A nanobody against a Pseudomonadota cupin

The starting design was a 113-residue nanobody set against strands and neighbouring loops of a cupin from Pseudomonadota, possibly one domain of a larger protein. All structures and binding effects described here were computed, and none was measured. Residues are numbered sequentially along each chain, without an antibody numbering scheme.

Target sequence: MSTKALAYSQVSPEVIEKFSPPDTLVKGNPKQKVHSFYAANNANFRTGIWEGEVGAYRLEFPAGKHEFFVLKTGEVKVHSDDGSVVTISEGEACVLPGGFKGVFEITKYAAKHFVVLEQA

Starting design: QVQLQESGGGLVQAGGSLRLSCAASGNKEDRRNMGWYRQAPGKEREFVAAILGGDSKLYADSVKGRFTISRDNAKNTVYLQMNSLKPEDTAVYYCASLVPRYWGQGTQVTVSS

Predicted complex (target, then binder):
Amino acid sequence: MSTKALAYSQVSPEVIEKFSPPDTLVKGNPKQKVHSFYAANNANFRTGIWEGEVGAYRLEFPAGKHEFFVLKTGEVKVHSDDGSVVTISEGEACVLPGGFKGVFEITKYAAKHFVVLEQA
Amino acid sequence: QVQLQESGGGLVQAGGSLRLSCAASGNKEDRRNMGWYRQAPGKEREFVAAILGGDSKLYADSVKGRFTISRDNAKNTVYLQMNSLKPEDTAVYYCASLVPRYWGQGTQVTVSS
């Protein structure tokens, strides 16, 4: 691992296209692209850019998984099982904390900077 | 575990209305997020509507403005009010819990032109 700062412009990210498992789909079957820019600690800390098509799917995080993101473009709504709904617009940040259960809804084609931490 | 039973399907003329019911029993936390899906012959099962915790609602674009999802917690029942029905709404309609996922057995809705 480099001990220098890494600007994303200096990284050629691996890009993976994926779909959520069928039993998690709520609306549509949105294709996702993950641009992986950095990973450390056996991939338990990772950052990149995610893109997603319009649709909605279930998210369930184990207690040790946390995600921070800033929306670059588009719009998403995060529906928590406790009943709260937040709308995240371009430029806004959101945290999906450990143990999060809910529905991630993409209302406009979206891109986000993300950071994921997973702890045992 | 959650057990789900749909009712209220049938034959209706285009432009008509039907109300589907889904009686739900079992673990209350597992019934917090509920939805309706449908499957026409030869097609994949598709999302119709969902009612989530706090009664927030999602709809497929094809049914927005025509269908309304609701629930009555005293009766442990979720409803789908379907207005302005079209022949393309013909399908087996399934009630589902979303998190965790359980399915009902389905009820047929047939819309004649």

The binder's framework met a target loop, with Phe47 against Val26 and Lys27. Binder Asp61 formed a salt bridge with that lysine, although binder Lys64 placed a like charge nearby. In CDR1, Arg32 rested on target Asp81. In CDR2, Leu52 lay against target His79 and Val103, and Leu58 against Glu105. In CDR3, Val99 touched target Arg58, and Arg101 hydrogen-bonded to the backbone of Leu25. Each later design was made from the best so far, the parent sequence, and compared with it.

The binder bearing leucine 58 to tyrosine, in CDR2, was predicted to underperform the parent sequence by a wide margin. The leucine had rested on target Glu105, whereas the variant could not be placed reliably. A rigid aromatic ring may have been too large for that spot.

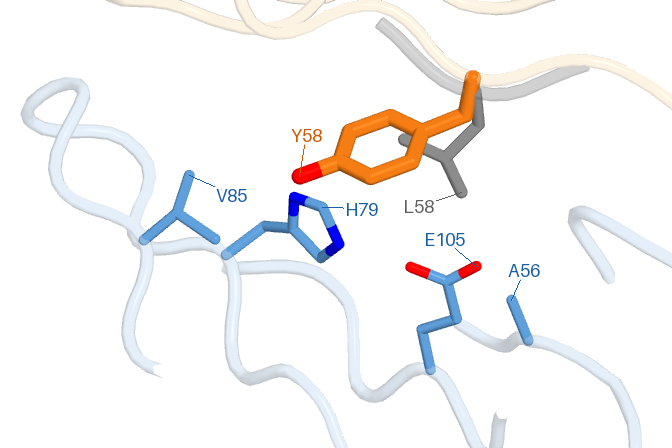
Binder leucine 58 to tyrosine, overlaid on the parent's pose near target Ala56, His79, Val85 and Glu105, with the old side chain gray, the new one orange and target residues blue. The close-ups each come from a single predicted structure, whose polar contacts are dashed; the text goes by what most predictions agree on, which may be fewer bonds.

Valine 99 to tyrosine, in CDR3, was a large predicted gain for binding. Valine had reached only target Arg58, while tyrosine also covered Glu60 and the helical residues Asp23 and Thr24. A broad ring with a polar tip plausibly suited this surface, since it can lie along charged side chains without adding a charge. This design became the parent sequence.

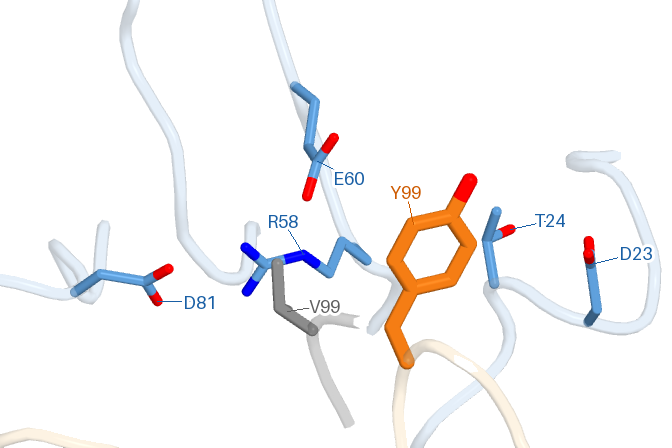
Binder valine 99 to tyrosine, with target Asp23, Thr24, Arg58, Glu60 and Asp81.

Glycine 54 to arginine together with leucine 58 to tyrosine, both in CDR2, gave what was likely a far poorer binder than the parent sequence. Gly54 had only grazed target Gly83, Leu58 had lain on Glu105, and the variant had no dependable pose. Since the tyrosine had already fared badly alone, the arginine's effect could not be judged.

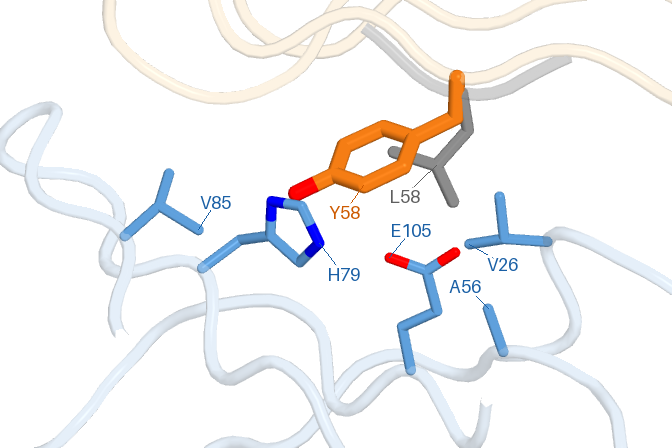
Binder leucine 58 to tyrosine, overlaid on the parent's pose near target Val26, Ala56, His79, Val85 and Glu105.

For asparagine 33 to methionine, in CDR1, the short version was that binding likely improved. Asparagine had scarcely reached target Arg58 and Asp81. Methionine settled against Arg58 and Val103, although binder Arg32 lost its packing on Asp81. The flexible, nonpolar chain probably matched the valine and the arginine's hydrocarbon stem better than a short amide did. The replacement was carried forward.

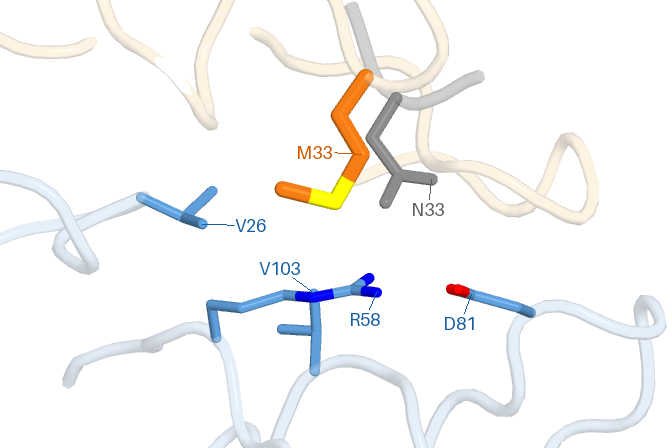
Binder asparagine 33 to methionine, with target Val26, Arg58, Asp81 and Val103.

Tyrosine 99 to lysine read as a probable loss in affinity. Lysine formed a salt bridge with target Asp23 but gave up the ring's packing on Asp23, Thr24 and Arg58, and binder Met33 came away from target Val103. An exposed ion pair apparently could not make up for that coverage.

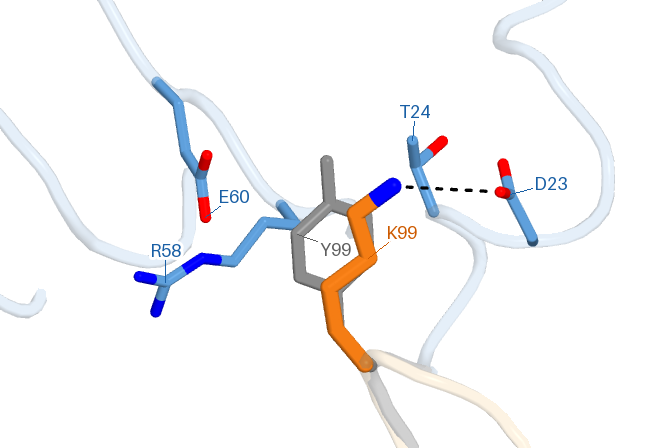
Binder tyrosine 99 to lysine, with target Asp23, Thr24, Arg58 and Glu60.

Next to the parent sequence, the CDR2 variant with alanine 50 to methionine was predicted to bind worse. Methionine pressed on target Val26, which alanine had only brushed. Binder Tyr37, Leu98 and Tyr99 gained contacts along target Asp23 to Leu25. However, binder Met33 left target Val103, Ser56 lost its hydrogen bond to His79, and Tyr59 lost its backbone hydrogen bond to Lys27. The added bulk seemed to shift the binder on the target.

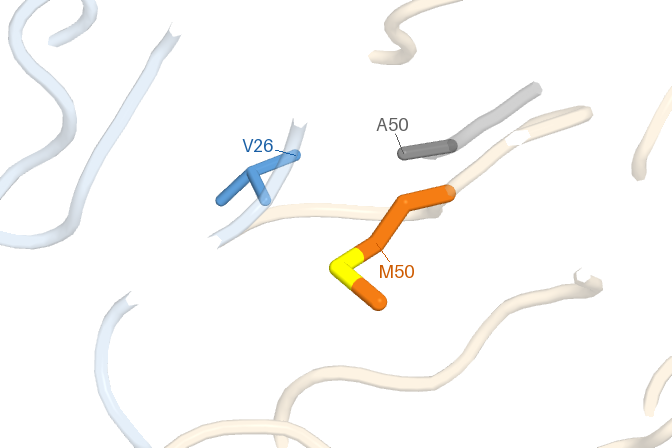
Binder alanine 50 to methionine, with target Val26.

The design carrying leucine 52 to phenylalanine, in CDR2, fell far short of the parent sequence in predicted binding. The ring kept leucine's contacts with target His79 and Val103 and added Val26, while binder Leu58 gained target Lys27. These contacts did not explain the loss, though the ring may have been a strained fit.

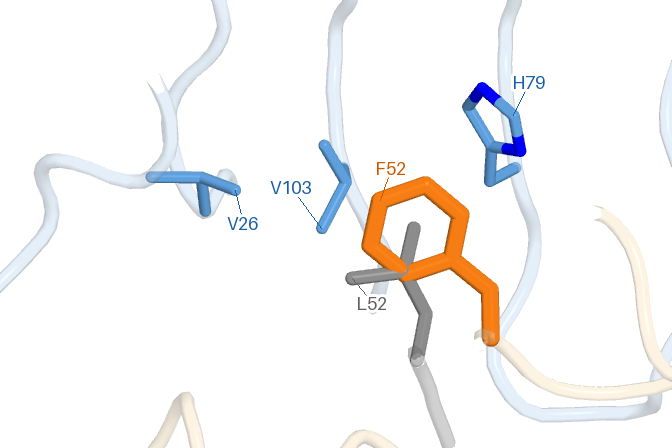
Binder leucine 52 to phenylalanine, with target Val26, His79 and Val103.

Arginine 32 to histidine, in CDR1, was computed to be about neutral for binding. Arginine by now only skimmed target Asp81, and histidine was similarly distant from Asp81 and Arg58, suggesting a peripheral position. The parent sequence kept its arginine.

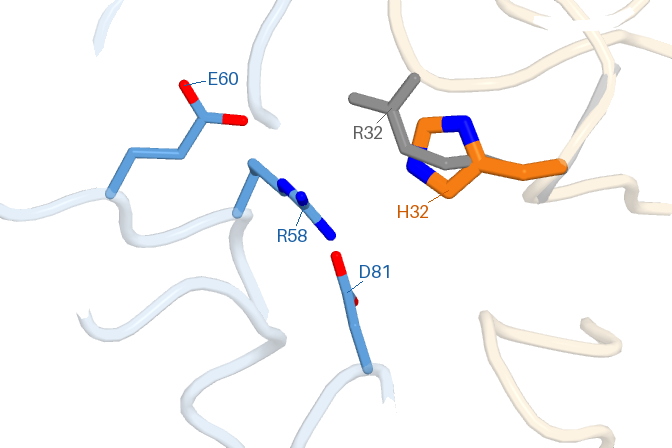
Binder arginine 32 to histidine, with target Arg58, Glu60 and Asp81.

Glycine 53 to asparagine with tyrosine 59 to phenylalanine, both in CDR2, made a likely better binder than the parent sequence. Where glycine had hardly met target Asp81, asparagine lay against it and formed a hydrogen bond, a natural pairing of amide and carboxylate. Phe59 retained the backbone hydrogen bond to target Lys27, and binder Leu58 gained target Val26. The benefit could not be assigned to either replacement alone, and both were carried forward.

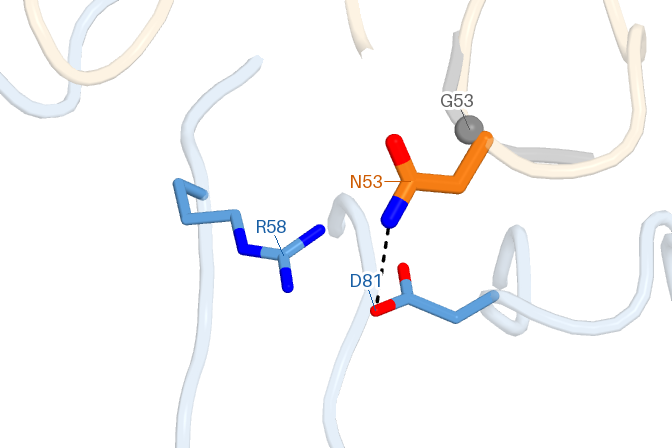
Binder glycine 53 to asparagine, with target Arg58 and Asp81.

Glycine 54 to leucine, combined with phenylalanine 59 back to tyrosine, came down to much weaker expected binding. Leucine packed against target Asp82 and Gly83, which glycine had only skirted, and position 59 kept its backbone bond to target Lys27. Binder Asn53 switched its hydrogen bond from the side chain of target Asp81 to its backbone, Ser56 lost its bond to His79, and Leu58 left Val26. Crowding by leucine at this acidic turn was a plausible cause, but was not tested separately.

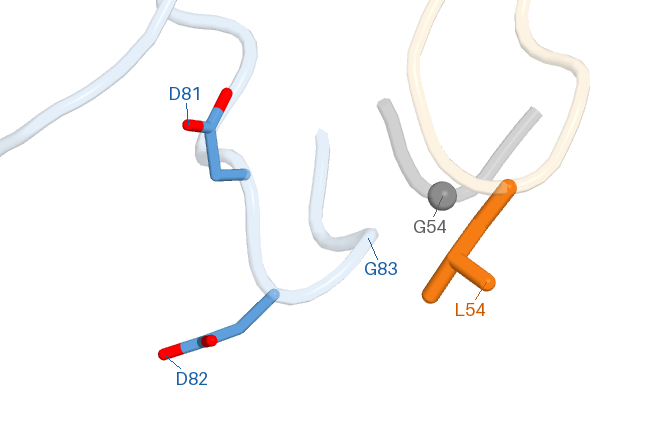
Binder glycine 54 to leucine, with target Asp81, Asp82 and Gly83.

Alanine 50 to leucine probably brought a large loss in affinity. Alanine had sat just within reach of target Val26, and with leucine no convincing complex emerged. Together with the methionine result, this suggested little spare room, even for a nonpolar side chain facing a nonpolar partner.

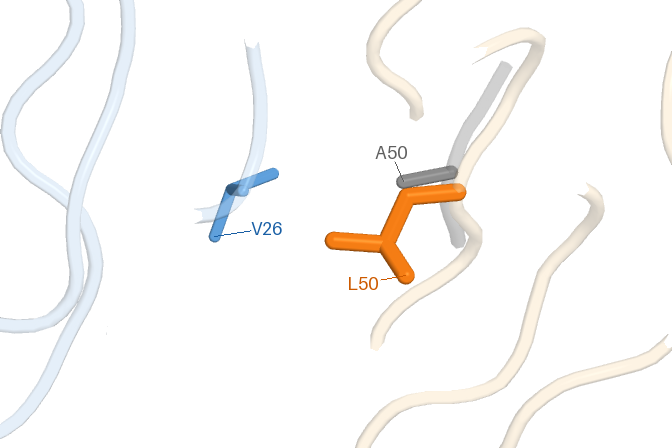
Binder alanine 50 to leucine, with target Val26.

Compared with the parent sequence, the CDR2 variant with serine 56 to asparagine bound worse in the model. It traded serine's hydrogen bond to target His79 for one to the Gly83 backbone and for packing on Val85. Binder Asn53 again moved its bond to the backbone of target Asp81, and binder Leu58 lost target Val26. The longer side chain may have nudged CDR2 out of position.

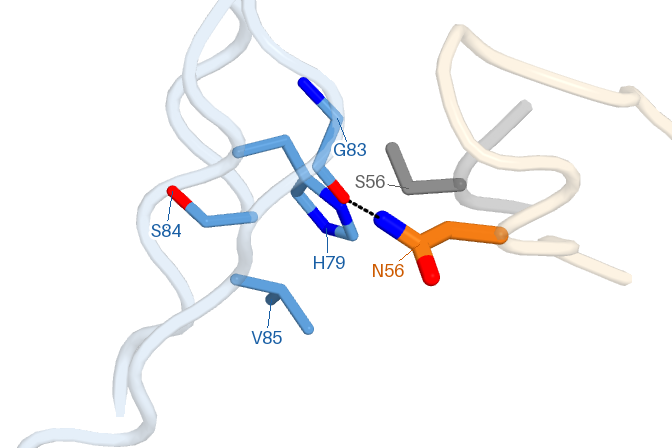
Binder serine 56 to asparagine, with target His79, Gly83, Ser84 and Val85.

The binder bearing asparagine 53 to alanine was predicted to perform much like the parent sequence. Alanine still touched target Asp81 without the hydrogen bond. Binder Arg32 formed a salt bridge with that aspartate, while Leu58 lost target Val26. The asparagine's bond thus looked dispensable, perhaps because the arginine compensated. Asn53 stayed in the parent sequence.

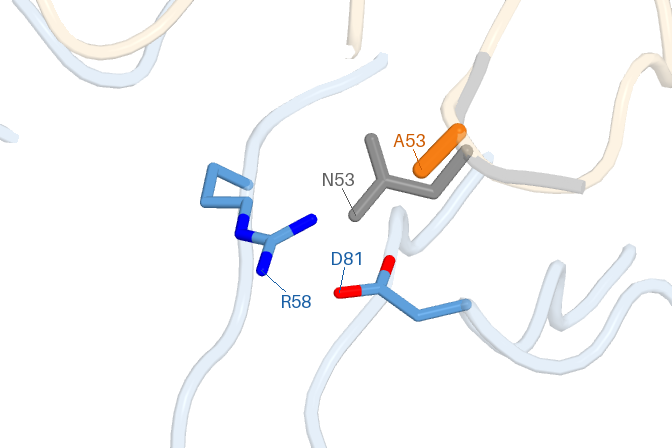
Binder asparagine 53 to alanine, with target Arg58 and Asp81.

Leucine 52 to lysine with tyrosine 99 to isoleucine was a large computed loss for binding, and left no trustworthy pose. One replacement put a charge where leucine had met target His79 and Val103. The other removed the ring spanning target Asp23, Thr24, Arg58 and Glu60. Either or both could have been responsible.

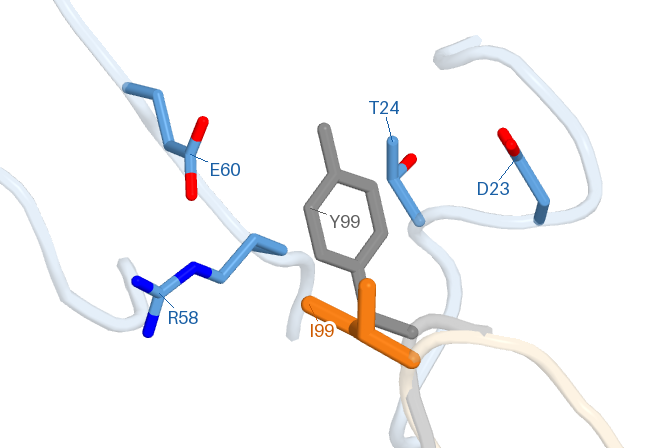
Binder tyrosine 99 to isoleucine, overlaid on the parent's pose near target Asp23, Thr24, Arg58 and Glu60.

Serine 56 to leucine yielded a likely much poorer binder than the parent sequence, with no reliable placement on the target. Leucine is bulkier than serine and cannot make its hydrogen bond to target His79. As with asparagine, the result pointed to a need for a small polar side chain.

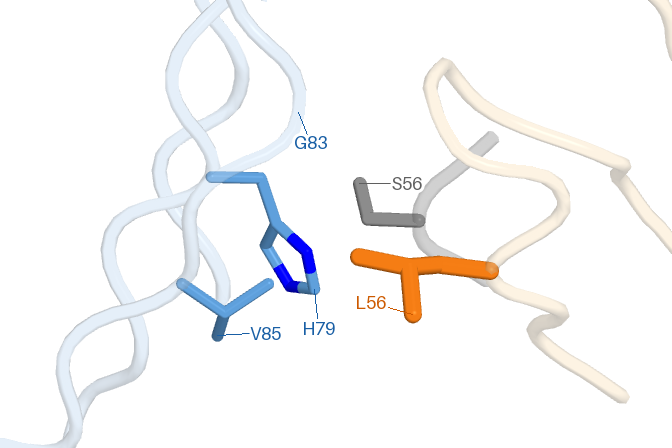
Binder serine 56 to leucine, with target His79, Gly83 and Val85.

For leucine 52 to tyrosine with arginine 101 to leucine, in CDR2 and CDR3, the upshot was far worse predicted binding. Leu52 had rested on target His79 and Val103, Arg101 had bonded to the target Leu25 backbone, and the variant's pose was uncertain. The result echoed phenylalanine at 52, but losing the arginine could also have contributed.

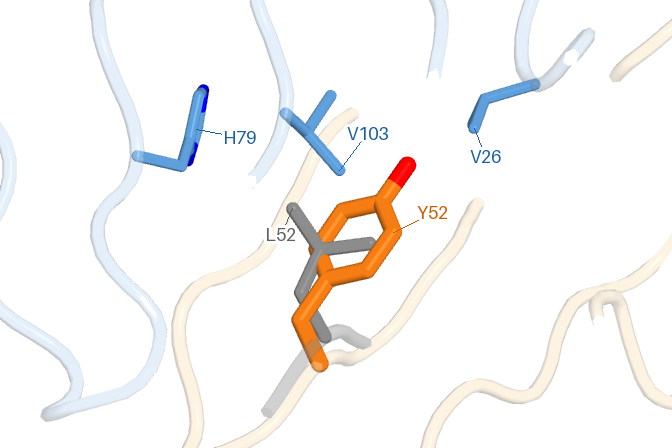
Binder leucine 52 to tyrosine, overlaid on the parent's pose near target Val26, His79 and Val103.

The best design overall combined asparagine 33 to methionine, glycine 53 to asparagine, tyrosine 59 to phenylalanine and valine 99 to tyrosine. It had a confidently modelled interface and was predicted to bind far better than the starting design.

Final design: QVQLQESGGGLVQAGGSLRLSCAASGNKEDRRMMGWYRQAPGKEREFVAAILNGDSKLFADSVKGRFTISRDNAKNTVYLQMNSLKPEDTAVYYCASLYPRYWGQGTQVTVSS

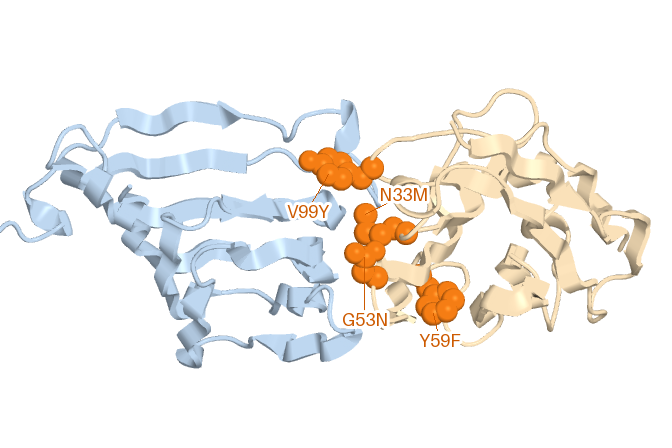
The final complex, with the target pale blue, the binder pale orange and side chains that differ from the start as orange spheres.

The predictions favored broad, uncharged packing around target Arg58: tyrosine at binder position 99, spanning Asp23 to Glu60 across the surface, and methionine at 33, reaching Val103. In CDR2 they favored leucine at 52 against target His79 and Val103, leucine at 58 against Val26 and Glu105, a small alanine at 50, and serine at 56 bonded to His79. Asn53 and Phe59 were favored as a pair, though alanine served about as well at 53, as histidine did at 32.

The target loop from Leu25 to Lys27 was held by packing from binder Phe47 and Leu98, hydrogen bonds from Tyr37, Arg101 and the Phe59 backbone, and the Asp61 salt bridge, although the value of each was not isolated. The predictions argued against lysine at binder position 99, aromatic rings at 52 or 58, larger side chains at 50 or 56 and, less certainly, anything bulky in place of Gly54.